# Side-chain replacements in a minibinder against a TNase-like protein

The target was a TNase-like domain-containing protein from Burkholderiales.

Target sequence: MTAFKIAIFLIAASAHPAWAESMKVTRVTDGDTLWVRPAGGGKPVKLRVAGIDAPEICQAGGRAARAALASRVARRTVVVRTHRHDDYGRAVATVHLGGEDMAGWMVAQGHAWSDRYGREGGPYLKLQAQARSAQRGLFADPQALPPRLFRKQHGACHP

Starting minibinder: GLEGLSPEEREEEIDIAEYFLYFMKLVREELRNRGFSEEEIKRMTKEQQIRKAAKLMGLREEIYSRALEYLKR

In silico complex, binder last:
């Protein structure tokens, strides 16, 4: 009897959590912001990708970051785990496509910085270091401006 | 096209086509932002538009290969 419980536990460890949601990506606003709709139907939800900060759409590298994310996730179903909502009502979430963490992928490709609540650090520092060493995307330019500083100097992107 | 496809396969074909149209919109937006006129863009094939915009954006080939595969359909 105990052996079956151990085997069941090991199998369950590979399963998705019950609270993760499958959602269709309907629009990618920029490199860390997208709109999704529940797979079973429902109202669109605006997501902020947790753990990264991508350039603003009017910032150097912003359109490239949007295109990179869209090339992977547009019109595809992703698994979303929402951690919280921010002051703008966006769902702050991790996003996986086919088991791949899209935040990590964006950093590895050089299209976003690892971020920790607006501070340097966060969960993707190793991937960021690798992307920087390979001089990918944003990390080919040592003068690339972090989005927080860009927003401070230039304000929000205009329509 | 869609003849002989299951409902699920038809949905996938529609999604791929909509992805392609969406991606082409981003491609052309980049070209316009870089100073290409509408006439210059229209003279390019879709493949030329994708490759030019991707080079300007610094996108690696694997990122836009899905769009190139669509053009072969």
């Amino acid at each position: 009897m105990t052996a079956f419980k151990i085997a069941i536990f090991l199998i369950a460890a590979s399963a998705h959590p019950a609270w993760a949601e499958s959602m269709k990506v309907t629009r990618v606003t920029d490199g860390d912001t997208l709109w999704v709709r529940p797979a079973g139907g429902g109202k669109p939800v605006k997501l902020r990708v947790a753990g990264i900060d991508a350039p603003e759409i009017c910032q150097a590298g912003g359109r490239a970051a949007r295109a990179a994310l869209a090339s992977r996730v547009a019109r595809r179903t992703v698994v979303v785990r929402t951690h919280r909502h921010d002051d703008y009502g966006r769902a702050v979430a991790t996003v996986h496509l086919g088991g791949e963490d899209m935040a990590g992928w964006m950093v590895a490709q050089g299209h976003a910085w690892s971020d920790r609540y607006g501070r340097e650090g966060g969960p993707y520092l190793k991937l960021q270091a690798q992307a920087r060493s390979a001089q990918r995307g944003l990390f080919a330019d040592p003068q690339a401006l972090p989005p927080r500083l860009f927003r401070k100097q230039h304000g929000a992107c205009h329509p | 096209g869609l003849e002989g496809l299951s409902p699920e396969e038809r949905e996938e074909e529609i999604d791929i086509a909509e992805y392609f149209l969406y991606f082409m919109k981003l491609v052309r937006e980049e070209l316009r932002n870089r100073g290409f006129s509408e006439e210059e863009i229209k003279r390019m094939t879709k493949e030329q538009q994708i490759r030019k915009a991707a080079k300007l954006m610094g996108l690696r080939e694997e990122i836009y290969s899905r769009a190139l595969e669509y053009l072969k359909r």

All structures and outcomes here were computed, and none was tested at the bench.

## R66→P

The first mutant put proline in place of binder R66, which lay in helix 4, hydrogen-bonded to the backbone of target S71 and rested against the like-charged target R76. It was predicted to bind far worse than the starting design, which remained the reference, the best design so far. No reliable pose emerged. In this background, losing the hydrogen bond or straining the helix may have been responsible.

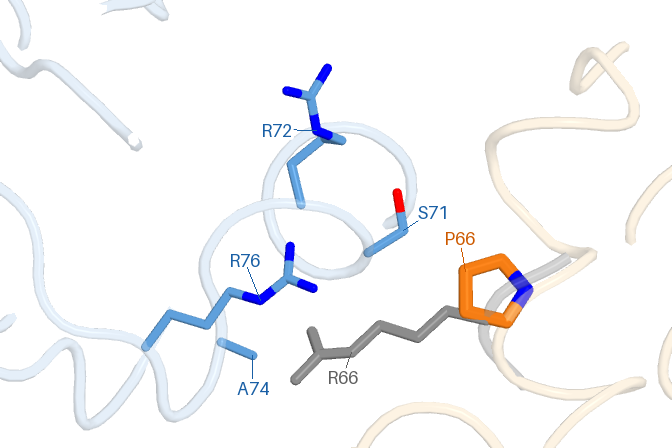
Binder R66→P laid onto the reference pose near target S71 and R76, with the old side chain gray, the new one orange and target residues blue. The close-ups each come from a single predicted structure, whose polar contacts are dashed; a bond that most other predictions lack is treated as absent in the text.

## Y22→M

Methionine replaced binder Y22, a helix 1 residue that covered target A70 and A74 and hydrogen-bonded to the backbone of V28. The mutant was predicted to bind worse. M22 kept only the A70 contact, and a new hydrogen bond from binder E62 to target Q109 apparently could not make up for the missing ring and hydroxyl.

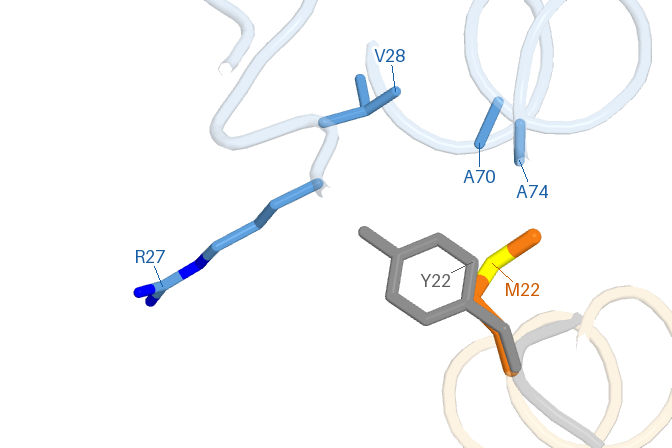
Binder Y22→M beside target V28, A70 and A74.

## F23→Y

Next door, binder F23 lay against target A67 and S71, and tyrosine added just a hydroxyl to it. This mutant was predicted to bind far worse and could not be placed with confidence. Perhaps the ring sat too snugly against the target helix to accommodate a polar group at its tip.

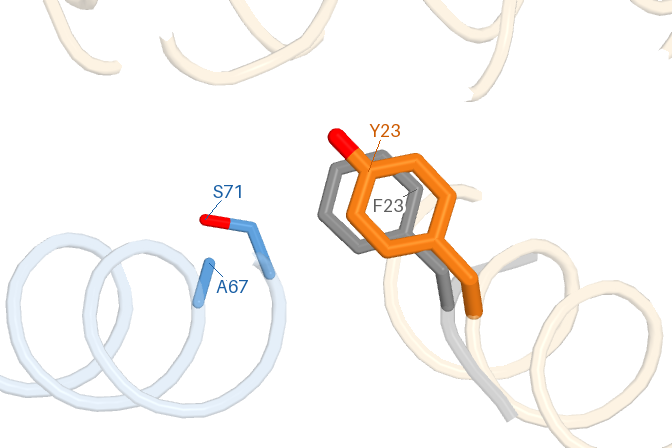
Binder F23→Y laid onto the reference pose, with target A67 and S71.

## L26→Q

A turn further along helix 1, binder L26 leaned on target R66 and was changed to glutamine. Predicted binding was far worse, with no dependable pose. Leucine probably suited the aliphatic stretch of that arginine, where an amide would be costly to shield from water.

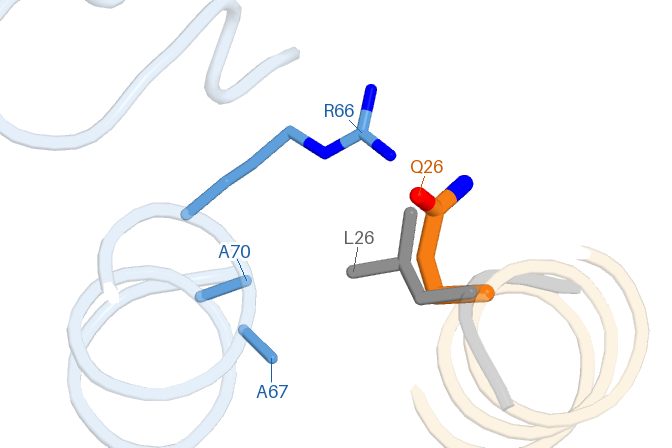
Binder L26→Q overlaid on the reference pose near target R66, A67 and A70.

## Y19→L

Binder Y19, in helix 1, spread across target S71, A74 and R75. With leucine there, the design was predicted to bind far worse. Its position on the target was uncertain, but the result suggested that a hydrophobic side chain alone was not enough at this site.

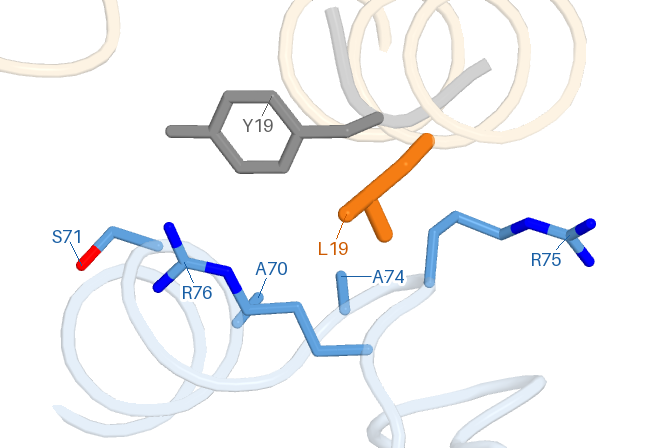
Binder Y19→L laid onto the reference pose, facing target S71, A74 and R75.

## Y19→K

The same tyrosine, over target S71, A74 and R75, was then exchanged for lysine. This mutant too was predicted to bind far worse, and it gave no trustworthy contacts. A positive charge near target R75 and R76 could plausibly have been repelled.

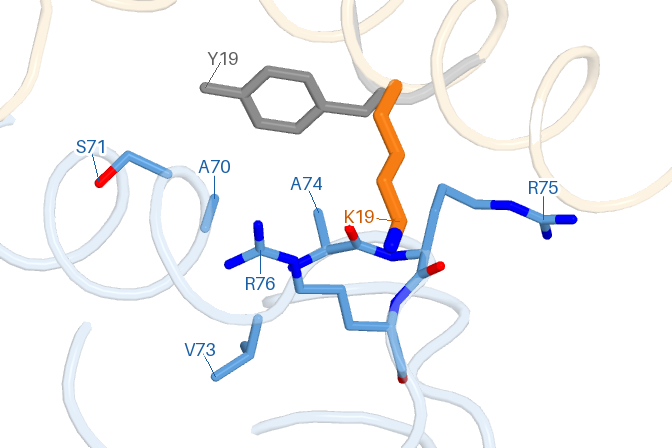
Binder Y19→K overlaid on the reference pose beside target A74, R75 and R76.

## E29→Q

Binder E29, in helix 1, formed a salt bridge with target R66, and glutamine offered nearly the same shape without the charge. The resulting design was predicted to bind far worse. Although no convincing pose was obtained, so conservative a replacement pointed to the negative charge as the important feature.

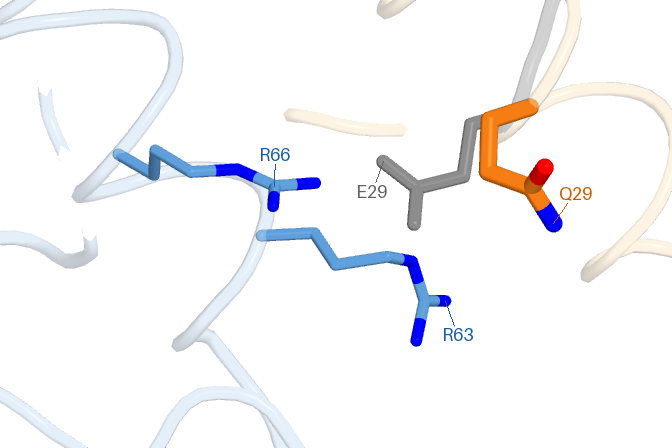
Binder E29→Q laid onto the reference pose, with target R63 and R66.

## Y22→W

Tryptophan took the place of binder Y22, which had touched target A70, A74 and the V28 backbone. It was predicted to bind worse than the reference. W22 lay against target R66 and A70 without the V28 hydrogen bond. Binder E62 gained a hydrogen bond to target Q109, but binder Y19 and F23 lost their contacts with target R75 and S71, respectively, as though the larger ring had unsettled its neighbours.

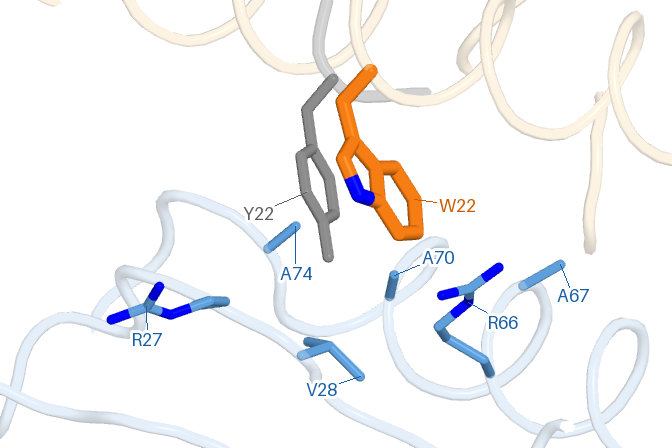
Binder Y22→W among target V28, R66, A70 and A74.

## E29→K and M57→S

This mutant reversed the charge of binder E29, the partner of target R66, and put serine at binder M57, which covered target A64 and A67 from helix 3. It was predicted to bind far worse, and its pose was unresolved. Charge repulsion and lost hydrophobic contact were both plausible causes, but their shares could not be separated.

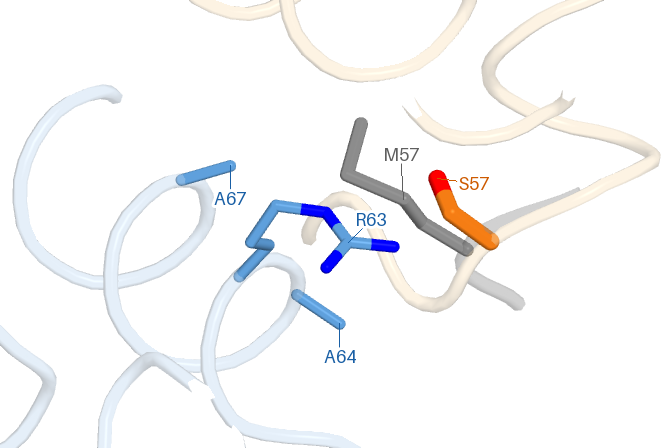
Binder M57→S overlaid on the reference pose near target R63, A64 and A67.

## Y22→L

Leucine was also tried for binder Y22, the residue spanning target V28, A70 and A74. Again the mutant was predicted to bind worse, leaving the starting design as the reference. L22 only grazed the alanines, while binder E62 picked up the hydrogen bond to target Q109. Methionine, tryptophan and leucine had all lost the bond to V28 and close contact with A74, which probably explained the preference for tyrosine.

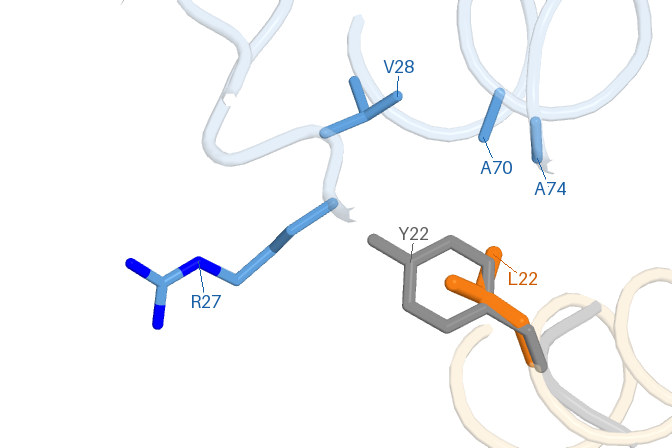
Binder Y22→L beside target V28, A70 and A74.

## N33→D

Near the end of helix 1, binder N33 rested on target R63 and was replaced by aspartate. The mutant was predicted to bind better and became the reference. D33 kept the packing and added a salt bridge with R63, so the gain likely came from giving that arginine a stronger polar partner.

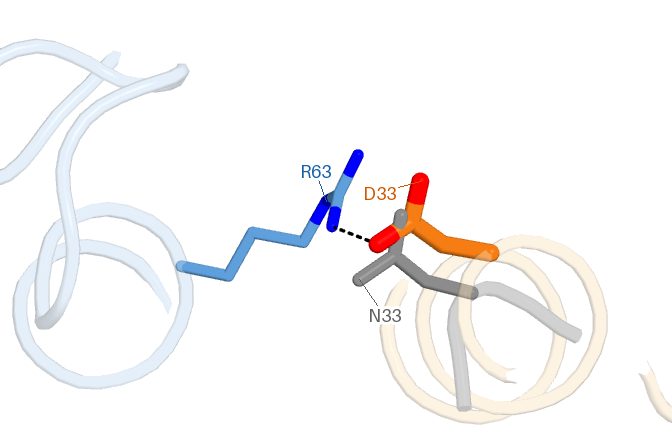
Binder N33→D next to target R63.

## E18→Y

With D33 carried forward, tyrosine replaced binder E18, which lay along target R75 from helix 1. Binding was predicted to be far worse. Y18 still rested against R75, so the contacts did not explain the drop. Removing an acid beside the basic target residues K24 and R75 was one possible cause.

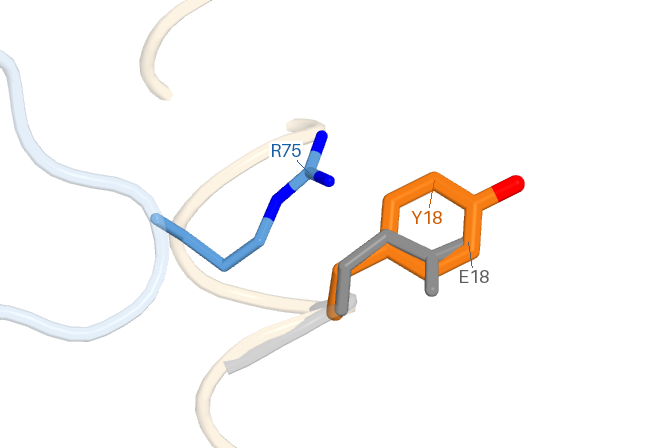
Binder E18→Y next to target R75.

## D15→E and R66→P

Binder D15, in helix 1, formed salt bridges with target K24 and R75 and was lengthened to glutamate. Alongside it, proline replaced binder R66, which hydrogen-bonded to the backbone of target S71 and A74 and lay against R76. The double mutant was predicted to bind better, and both replacements entered the reference.

E15 hydrogen-bonded to target T77, while P66 had no consistent partner. Elsewhere, binder E18 gained a salt bridge to target K24, binder Y22 reached target R75, and binder E62 hydrogen-bonded to target Q109. Binder E11 let go of target K24, and binder Y19 of target R75.

Proline alone had fared far worse in the starting design, so its effect seemed to depend on context. With D33 and E15 present, the arginine's hydrogen bonds may have been dispensable, though neither replacement could be credited individually.

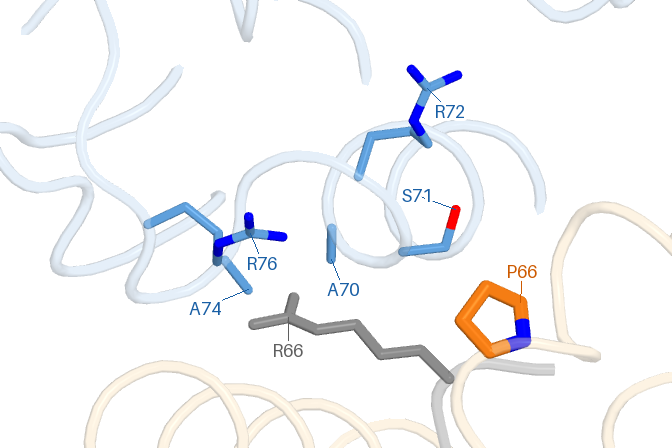
Binder R66→P near target S71, R72, A74 and R76.

## D33→H

Histidine next replaced binder D33, the salt-bridge partner of target R63. This design was predicted to bind better and took over as the reference. H33 both packed against R63 and hydrogen-bonded to it. A negative charge was evidently optional here, and the progression from asparagine through aspartate to histidine suggested that a well-placed polar interaction mattered, with the ring perhaps adding useful surface.

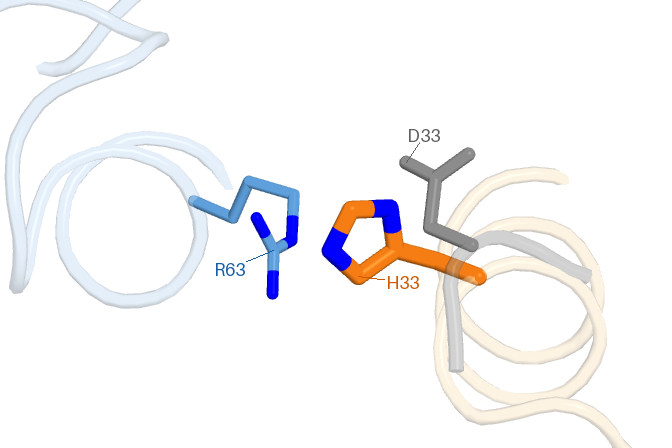
Binder D33→H next to target R63.

## Y19→T

By now binder Y19 rested only on target S71, and it was changed to threonine. The mutant was predicted to bind better, so T19 was kept. It hydrogen-bonded to the backbone of target A74. Binder E15 also gained packing and a backbone hydrogen bond at target T77, and binder F23 settled against target A67.

A small hydroxyl-bearing residue may have let helix 1 seat more closely, which neither leucine nor lysine would offer. Those had been tried in the starting design, however, so the comparison was imperfect.

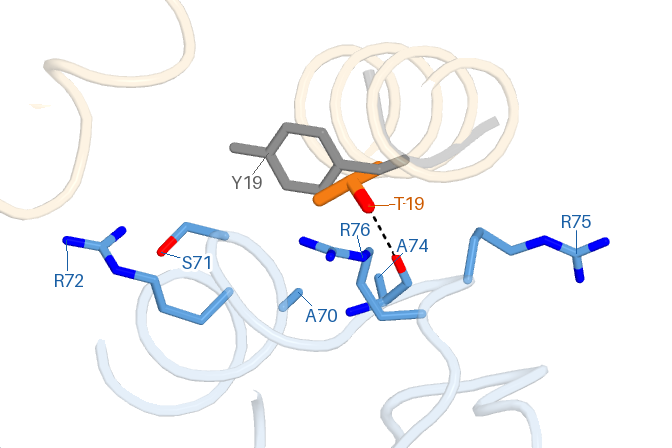
Binder Y19→T facing target S71, A74 and R75.

## E62→T

Binder E62, in helix 4, made a backbone hydrogen bond to target R72. With threonine in its place, the design was predicted to bind about as well as before, and the reference kept E62. T62 preserved that bond, as might be expected of a main-chain contact, and added one to target Q109 that brought no evident benefit.

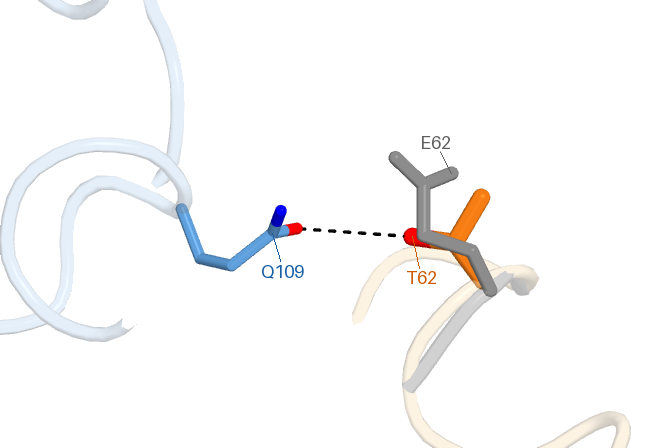
Binder E62→T beside target Q109.

## E15→N

Asparagine replaced binder E15, which lay across target R76 and T77, salt-bridging the former and hydrogen-bonding to the side chain and backbone of the latter. The mutant was predicted to bind far worse and was set aside. N15 retained only the packing against R76, which binder T19 now touched too. Also lost were the salt bridge from binder E18 to target R75, the contact of binder Y22 with target R27, and the backbone bond from binder E62 to target R72. The shorter, neutral side chain probably lacked the reach and charge to hold this end of the interface.

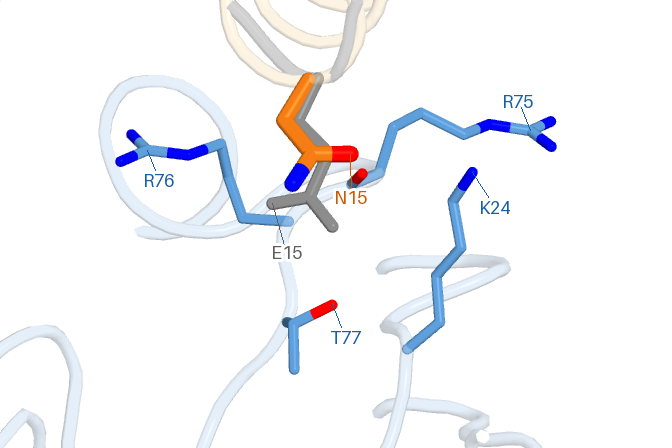
Binder E15→N among target K24, R75, R76 and T77.

## The design with D15→E, Y19→T, N33→H and R66→P

The best design overall carried these four replacements. It was predicted to bind far better than the start, with a confidently modelled interface.

Final sequence: GLEGLSPEEREEEIEIAETFLYFMKLVREELRHRGFSEEEIKRMTKEQQIRKAAKLMGLREEIYSPALEYLKR

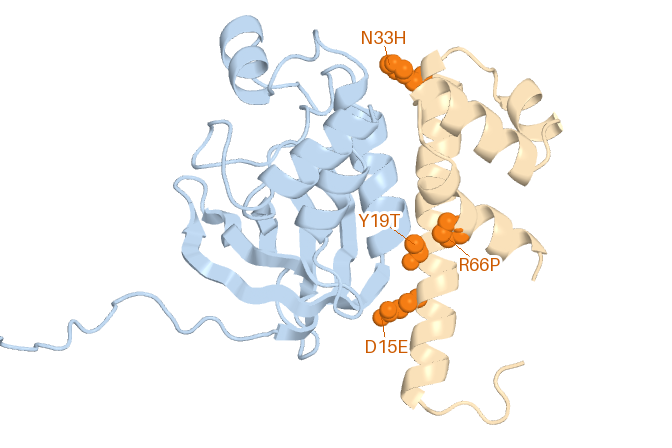
The whole final complex, with the target pale blue, the binder pale orange and the side chains from D15→E, Y19→T, N33→H and R66→P as orange spheres.

## What this target wants from a binder

The predictions favored a helix that laid nonpolar side chains over target A67, A70 and A74, flanked by acids facing the surrounding basic residues. At the centre, binder position 22 did best as tyrosine, whose hydroxyl could reach the target V28 backbone, with phenylalanine at 23 and leucine at 26. Position 19 favored threonine in the later background, bonded to the target A74 backbone. Binder M57, L59 and I63 extended the nonpolar surface over target A64, A67, A68 and W105, though none was varied alone.

Around that centre, the favored binder residues were E15 for target R76 and T77, E18 for target K24 and R75, and E29 for target R66. Target R63 was met by binder E30, which was never varied, and by a polar partner at position 33, preferably histidine. Binder position 62 accepted glutamate or threonine, while proline at 66 was favored only in combination with other replacements.

The predictions argued against removing the acids at binder positions 15, 18 and 29, adding polarity at 23 or 26, placing leucine or lysine at 19, and trading Y22 for a hydrophobic residue that lost its hydrogen bond.